# An antibody Fv against Pseudomonas acyl-CoA-binding protein

Target, acyl-CoA-binding protein from Pseudomonas: MNELDQRFKRATEIANRDIGFKPEAAVLLRSYALYKQATIGDIEGERPEPDEVVDIAKYAAWEQLEGMSSDEAKQQYVNLVEKTLAE

Starting Fv: VH: EVQLVESGGGLVQPGGSLRLSCAASGFTFKRPNIHWVRQAPGKGLEWVASIYRKTSYTSYADSVKGRFTISADTSKNTAYLQMNSLRAEDTAVYYCARPDEEKLSFEFLAYWGQGTLVTVSS VL: DIQMTQSPSSLSASVGDRVTITCRASQSILNDLAWYQQKPGKAPKLLIYSASRLQSGVPSRFSGSRSGTDFTLTISSLQPEDFATYYCQQDMLPPSTFGQGTKVEIK

This is the structural model for those sequences.
Amino acid sequence: MNELDQRFKRATEIANRDIGFKPEAAVLLRSYALYKQATIGDIEGERPEPDEVVDIAKYAAWEQLEGMSSDEAKQQYVNLVEKTLAE
Amino acid sequence: EVQLVESGGGLVQPGGSLRLSCAASGFTFKRPNIHWVRQAPGKGLEWVASIYRKTSYTSYADSVKGRFTISADTSKNTAYLQMNSLRAEDTAVYYCARPDEEKLSFEFLAYWGQGTLVTVSS
Amino acid sequence: DIQMTQSPSSLSASVGDRVTITCRASQSILNDLAWYQQKPGKAPKLLIYSASRLQSGVPSRFSGSRSGTDFTLTISSLQPEDFATYYCQQDMLPPSTFGQGTKVEIK
């Protein structure tokens, strides 16, 4: 497992386990999208119905990352988690 | 019709190994994600491991990290769980499961196998 | 890990009753919650996804709702086949976690 993968796995553990990591909704949404891009890849599937406001936000956040490589998404996820903890 | 079939369970002594298989049929994979979830007798559900085949990302529960390895064979539409250094607390029914790729329910397990029993006992 | 606390742990009800099961997340998970039904000896079955969306093939007597970090599964009129154990699951932050389950028994 390379260094980036180790850092990414550690960042996911911090995000889930650190009581002090309680991000605002926007950061939570971006971390969700970066995680999905890193693990699943580009978004596919049906667009949410217009009255599904939260799903629309999740879809839009992930769609903005379309084409981003798994490694780039991992790096940005790590940066986001580390930045959020420093604040 | 989407179907998942687990196999490879059985009785094994502590410290032993088993390899579970999860054969999938009835759908075309674009981003096949396979998850293993286990349930100890009389207990709740516990996520064990995931593999995201498009990116080859894998993840494990702390309780099995370093002992279990999830893998997949794209040519056989099959995922595997190699379980080493088995302990009594690994005794459970092991399910493989996967989300529906066409909905944002990617995150939720729409398809489940019927499970395979692993018993770890002296 | 994000804890999913279900209540009650068990309940007894009669056919025709309105049954309500609650799941509380230890932190925000937006709407990233699913409900599963499990009968003895069977695999879990997905009922509700994204907090309130009914899975295909699930009877309309099942519904889900969200208020902040509190999520509710409601069975509007309990049927004999609904006696089972119910689990919630979050998948917003890895690793995915399940609630401890709620057993619905016949009164």

Residues are numbered sequentially along each chain, not by an antibody scheme. Binder residues are marked VH or VL, and unmarked residues belong to the target.

The site is largely helical. It runs from Phe8 to Arg17, from Leu28 to Ile40 and from Val54 to Trp62, with an acidic loop carrying Glu44, Glu46 and Glu52. All structures and binding effects here are model predictions, and experiments could differ. Each design is made from the baseline, the best design so far, and compared with it.

## The CDR3 loops and CDR-L2

The first design has leucine in place of both VH Glu107, which grazes Lys36, and VL Met92, which packs against Leu28 and Tyr32. Predicted affinity is far lower, and the starting Fv remains the baseline. No reliable pose emerges. Burying a branched side chain where flexible methionine fits may be costly, as may removing a charge near Lys36, but the two edits cannot be separated.

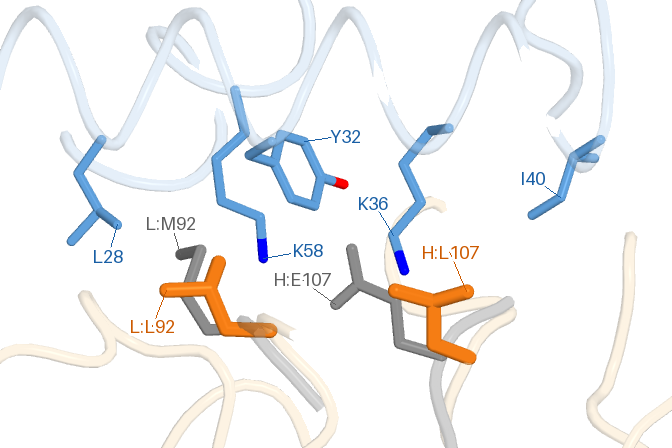
Leucine in place of VH Glu107 and VL Met92 near Leu28, Tyr32 and Lys36, with old side chains gray, new ones orange and target residues blue. Each close-up shows one of several predicted models, with close polar atoms joined by dashes; only those that persist from model to model count as bonds in the text.

Arginine in place of VL Ser50 lengthens a residue that just reaches Asp55. Predicted affinity is about the same, and the edit is not kept. Arginine forms salt bridges with Glu52 and Asp55, but exposed ion pairs may only repay the cost of shedding water and ordering a long side chain.

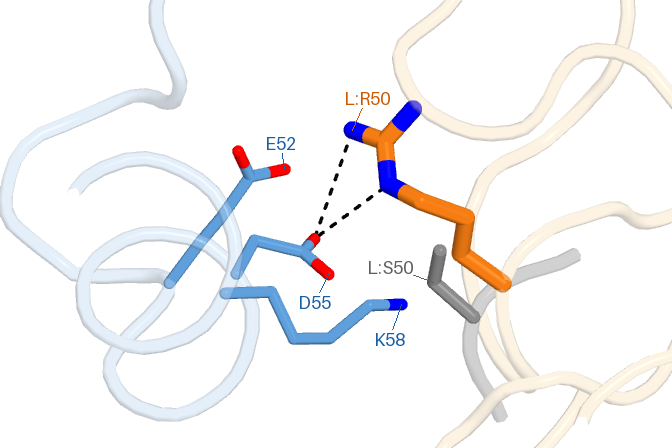
Arginine in place of VL Ser50, with Glu52, Asp55 and Lys58.

Isoleucine in place of VH Phe106 removes a ring that rests on Ile40, Glu44 and Trp62. The design matches the baseline in silico and is set aside. Isoleucine makes no steady target contact, which suggests that the ring contributes less than its packing implies.

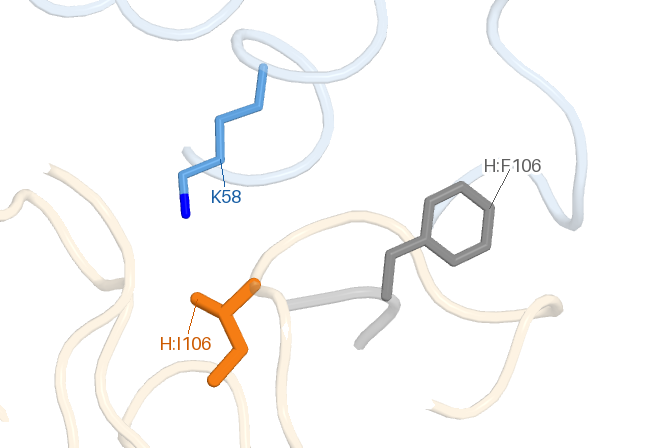
Isoleucine in place of VH Phe106, with the old binder overlaid on the new pose and Lys58 drawn.

Next comes histidine in place of VL Pro95, which packs against Asn16 and hydrogen-bonds to it through the backbone. This design is expected to be a much weaker binder and is dropped. Its pose is uncertain. Proline restricts the backbone and may hold CDR-L3 in the shape that meets Asn16.

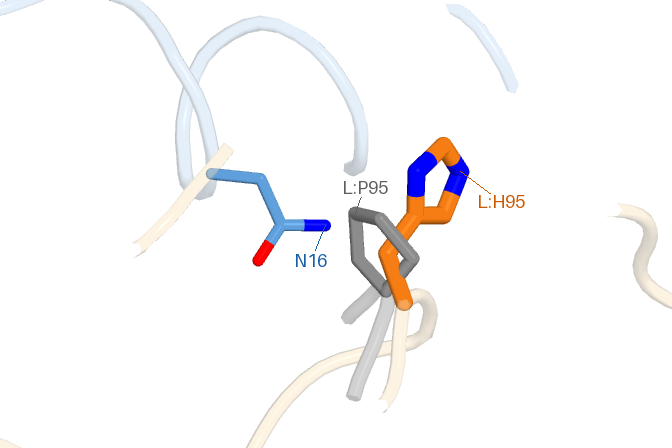
Histidine in place of VL Pro95, beside Asn16.

## CDR-H2 and the surface around Thr39

One design combines aspartate in place of VH Tyr57, which lies on Phe8 and Thr39, with serine in place of VH Thr58, whose backbone bonds to Lys9. It underperforms in silico, so neither edit is kept. Serine retains the backbone bond and aspartate pairs with Lys74, but the ring's packing disappears and VH Thr55 loses its hold on Thr39. The new charge pair probably cannot replace that close fit, although neither edit is tested alone.

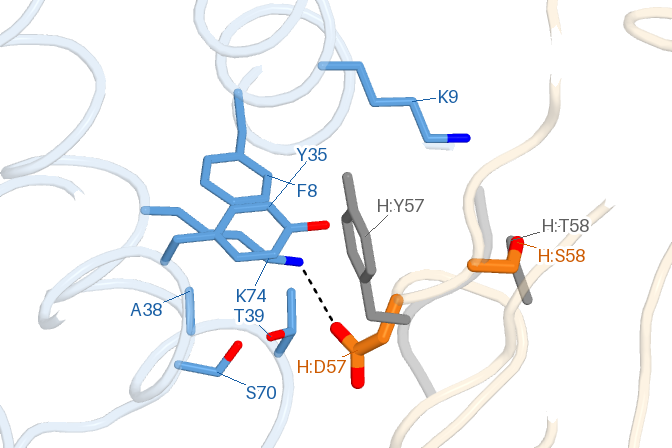
Aspartate in place of VH Tyr57 and serine in place of VH Thr58, near Phe8, Lys9, Thr39 and Lys74.

Leucine in place of VH Thr55 alters a residue that hydrogen-bonds to the Thr39 backbone and packs against Thr39 and Ser70. Predicted affinity falls steeply, and the baseline stands. The model finds no dependable pose. Leucine lacks the hydroxyl and may be too large for the space.

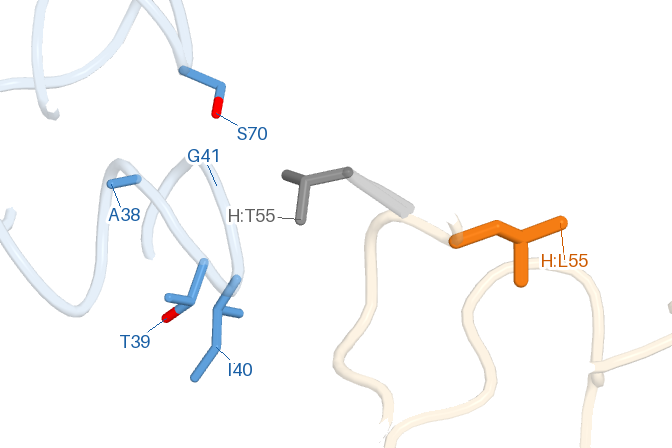
Leucine in place of VH Thr55, overlaid on the earlier pose near Thr39 and Ser70.

The next design has phenylalanine in place of VH Tyr52, which touches Thr39 and Ile40, and leucine in place of VH Tyr57, the partner of Phe8 and Thr39. It is expected to be a weaker binder and is discarded. VH Phe52 retains only Thr39, and VH Leu57 only Phe8. The bond from VH Thr55 to Thr39 is lost again, as is a backbone bond between VH Glu102 and Glu46. Together, the tyrosines may help seat the heavy chain.

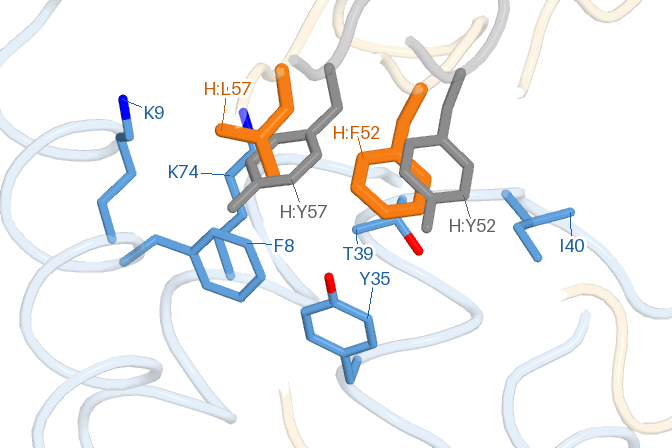
Phenylalanine in place of VH Tyr52 and leucine in place of VH Tyr57, near Phe8, Thr39 and Ile40.

Serine in place of VH Thr55 removes just a methyl group from the residue bonded to Thr39. The design underperforms badly in silico and is not kept. Again no trustworthy pose appears. Taken with the leucine result, this suggests a need for both hydroxyl and methyl, the latter perhaps filling space and orienting the former.

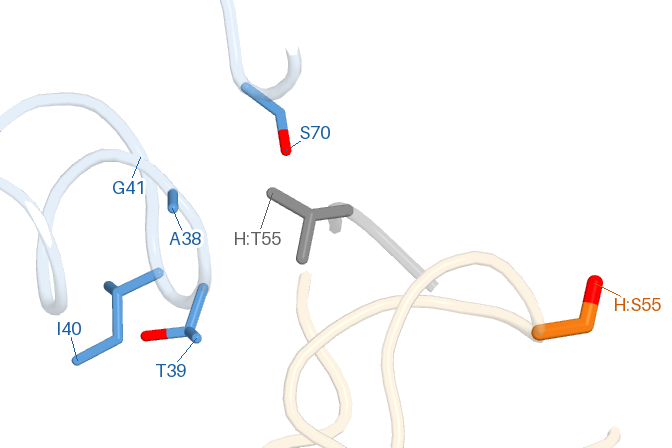
Serine in place of VH Thr55, overlaid on the earlier pose near Thr39 and Ser70.

## The acidic loop and the helix bearing Lys58

Histidine in place of VH Glu101 changes a residue that only brushes Gly45. Predicted affinity is essentially unchanged, as is the baseline. Histidine skims Glu44 and Gly45, probably too loosely for the change in charge to matter.

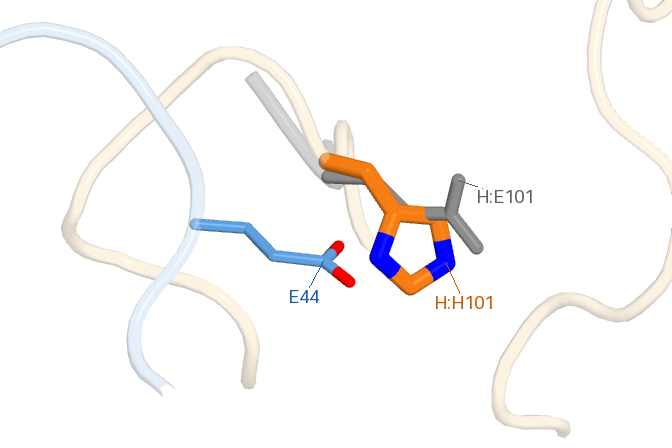
Histidine in place of VH Glu101, near Glu44.

VL Asn31 packs against Val54 and hydrogen-bonds to both Asp55 and Lys58. With lysine in its place, predicted affinity is lower, and asparagine stays. Lysine keeps the Val54 contact and reaches Glu52 for a salt bridge, but gives up both hydrogen bonds, apparently a poor exchange.

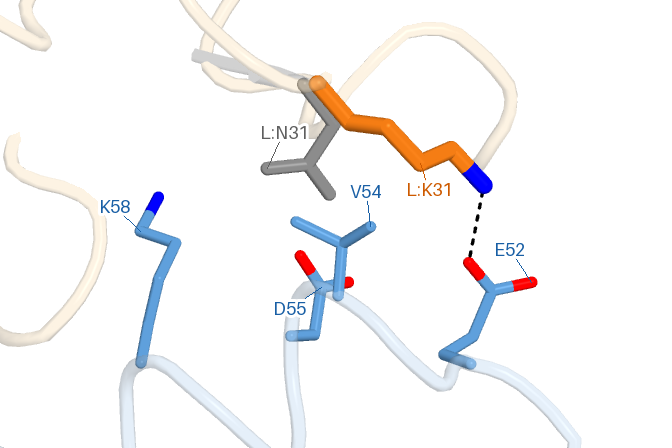
Lysine in place of VL Asn31, with Glu52, Val54, Asp55 and Lys58.

Aspartate in place of VL Asn31 puts a charge of similar shape beside the same residues. This design underperforms in silico and is also dropped. Only the Val54 packing survives. A neutral amide can donate a hydrogen bond to Asp55 and accept one from Lys58, whereas either charge is likely to repel one of them.

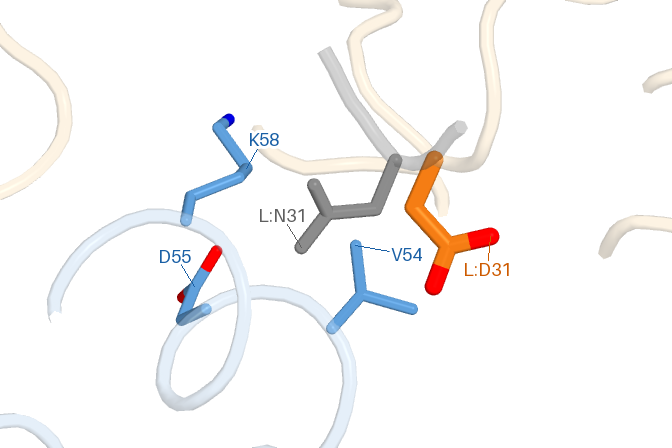
Aspartate in place of VL Asn31, with Val54, Asp55 and Lys58.

Another design pairs phenylalanine in place of VH Leu104, which packs against Asp55 and Tyr59, with glutamate in place of VL Asp32, a salt-bridge partner of Lys58. It is expected to be a stronger binder and becomes the baseline. The ring keeps leucine's contacts and adds Ile43, Lys58 and Trp62. Glutamate retains the salt bridge while also packing against Tyr32. Fuller packing plausibly outweighs losses elsewhere, including the salt bridge from VL Asp91 to Lys36, but the credit belongs to the pair.

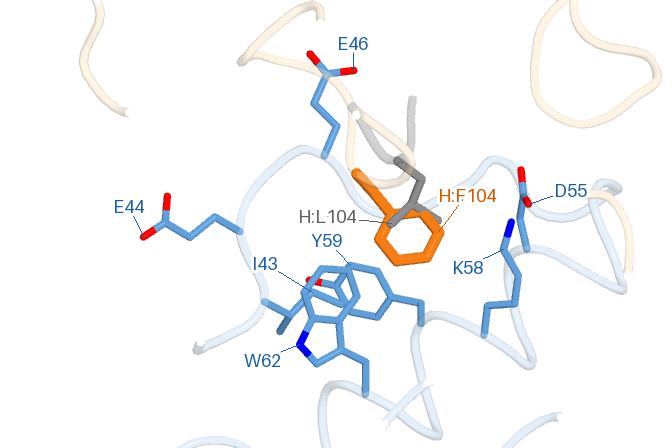
Phenylalanine in place of VH Leu104, with Ile43, Asp55, Lys58, Tyr59 and Trp62.

## The light chain near Asn16 and Leu28

Serine in place of VL Pro95 frees the backbone of a residue that now touches Asn16 only lightly. Predicted affinity is lower, so proline is retained. Serine's own contact is just as faint, but VL Leu93 loses its packing on Ala15 and Asn16, and VL Ile2 its backbone bond to Asn16. As with histidine, the likely cost lies in loop shape.

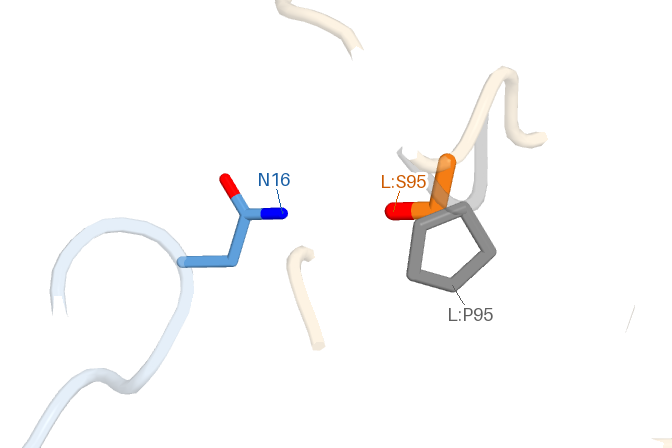
Serine in place of VL Pro95, beside Asn16.

Asparagine in place of VL Ser28 enlarges a residue that scarcely reaches the target's Leu28. The design outperforms the baseline in silico and replaces it. Asparagine packs against that leucine, so the gain may come from extra reach at the edge of a hydrophobic patch.

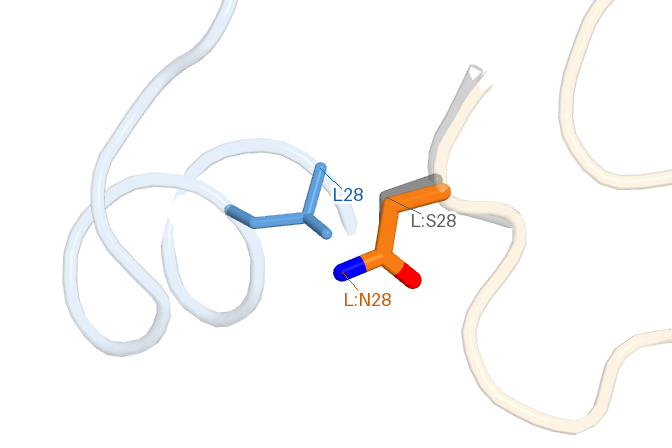
Asparagine in place of VL Ser28, beside the target's Leu28.

## CDR-H2, CDR-H1 and CDR-L2

Valine in place of VH Thr55 is combined with alanine in place of VH Tyr57. In the baseline, the threonine bonds to Thr39 and packs on it and Ile40, while the tyrosine covers Phe8 and Thr39. The design is expected to be a far weaker binder and is abandoned. Valine has no lasting target contact, and alanine only grazes Thr39. Valine mimics threonine's shape without its hydroxyl, but loss of the ring could also explain the drop.

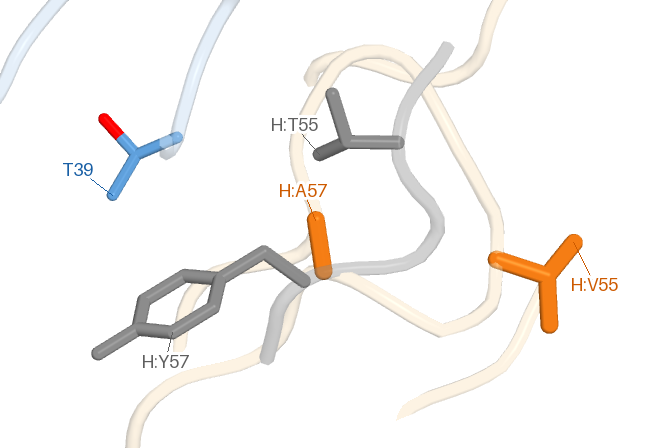
Valine in place of VH Thr55 and alanine in place of VH Tyr57 near Thr39, with the old binder overlaid on the new pose.

Lysine in place of VH Phe29 alters a position with no stable target contact. The design performs on a par with the baseline in silico and is not adopted. Lysine does not engage the target either. This result says little about folding, which a phenylalanine here often supports.

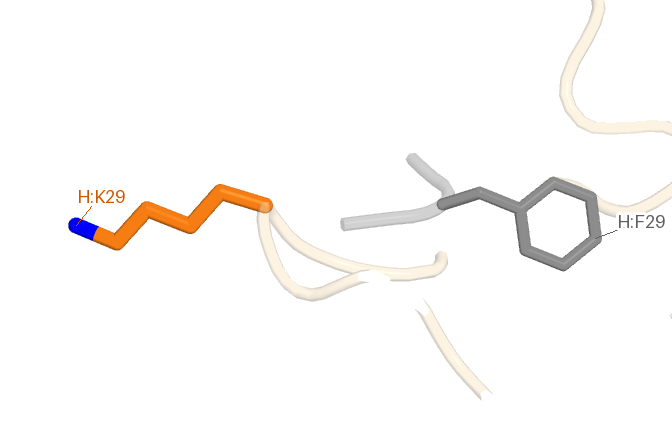
Lysine in place of VH Phe29, with the old binder overlaid on the new pose and no target residue close enough to draw.

Glycine in place of VH Asn33, which brushes Ile40, accompanies lysine in place of VL Arg53, which pairs with Asp51 and Glu52. Predicted affinity holds roughly level, and neither edit is carried forward. Glycine makes no steady contact, while lysine pairs with Glu52 and Asp55. The acidic patch appears to accept either positive side chain.

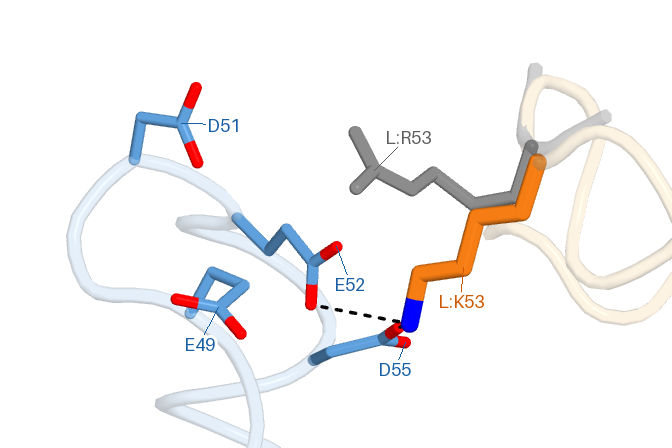
Lysine in place of VL Arg53, with Asp51, Glu52 and Asp55.

## CDR-L3 beside Ala15

Phenylalanine in place of VL Leu93 enlarges a residue packed against Thr12, Ala15, Asn16 and Tyr35. Predicted affinity is higher, and this design becomes the baseline. The ring lies against Ala15, Asn16 and Leu28, and the residue's backbone bonds to Asn16. VL Asp91 also regains its salt bridge to Lys36. The ring may fill this surface better and settle the loop, even though it leaves Thr12 and Tyr35.

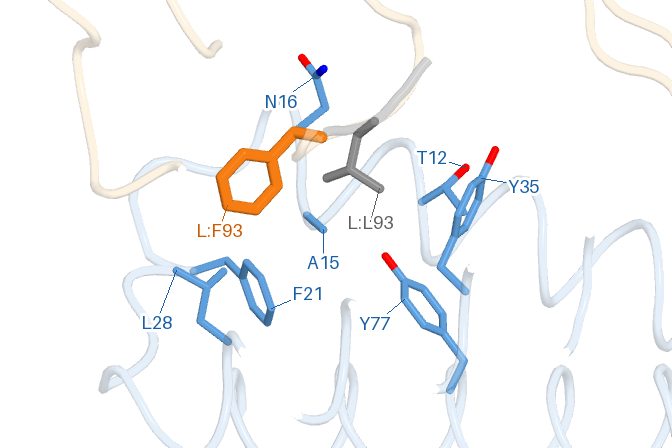
Phenylalanine in place of VL Leu93, with Thr12, Ala15, Asn16, Leu28 and Tyr35.

## What the target asks of a binder

The best design overall: VH: EVQLVESGGGLVQPGGSLRLSCAASGFTFKRPNIHWVRQAPGKGLEWVASIYRKTSYTSYADSVKGRFTISADTSKNTAYLQMNSLRAEDTAVYYCARPDEEKFSFEFLAYWGQGTLVTVSS VL: DIQMTQSPSSLSASVGDRVTITCRASQNILNELAWYQQKPGKAPKLLIYSASRLQSGVPSRFSGSRSGTDFTLTISSLQPEDFATYYCQQDMFPPSTFGQGTKVEIK

It differs from the start by VH Phe104 and VL Asn28, Glu32 and Phe93. It is expected to be a much stronger binder than the starting Fv, and its interface is modelled with confidence.

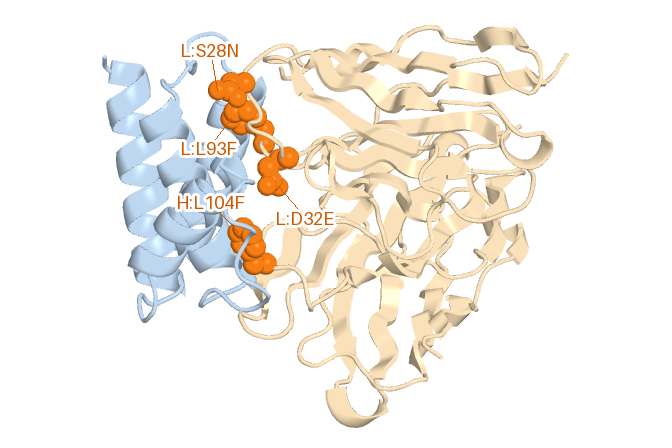
The final complex, with the target pale blue, the binder pale orange and the side chains that differ from the start as orange spheres.

The predictions favor fuller packing in two regions. One is around Tyr59, Trp62 and Lys58, served jointly by an aromatic ring at VH 104 and glutamate at VL 32. The other spans Ala15, Asn16 and Leu28, served by phenylalanine at VL 93 and asparagine at VL 28.

They also favor keeping threonine at VH 55 for the Thr39 backbone, a neutral amide at VL 31 between Asp55 and Lys58, and proline at VL 95 to shape CDR-L3. The tyrosines at VH 52 and 57, VH Glu107 and VL Met92 are best left too, though that evidence comes only from paired edits.

Adding exposed salt bridges brings no predicted gain here. The edits to avoid are those that trade close packing or well-placed hydrogen bonds for a charge, loosen CDR-L3, or disturb the fit of CDR-H2 around Thr39.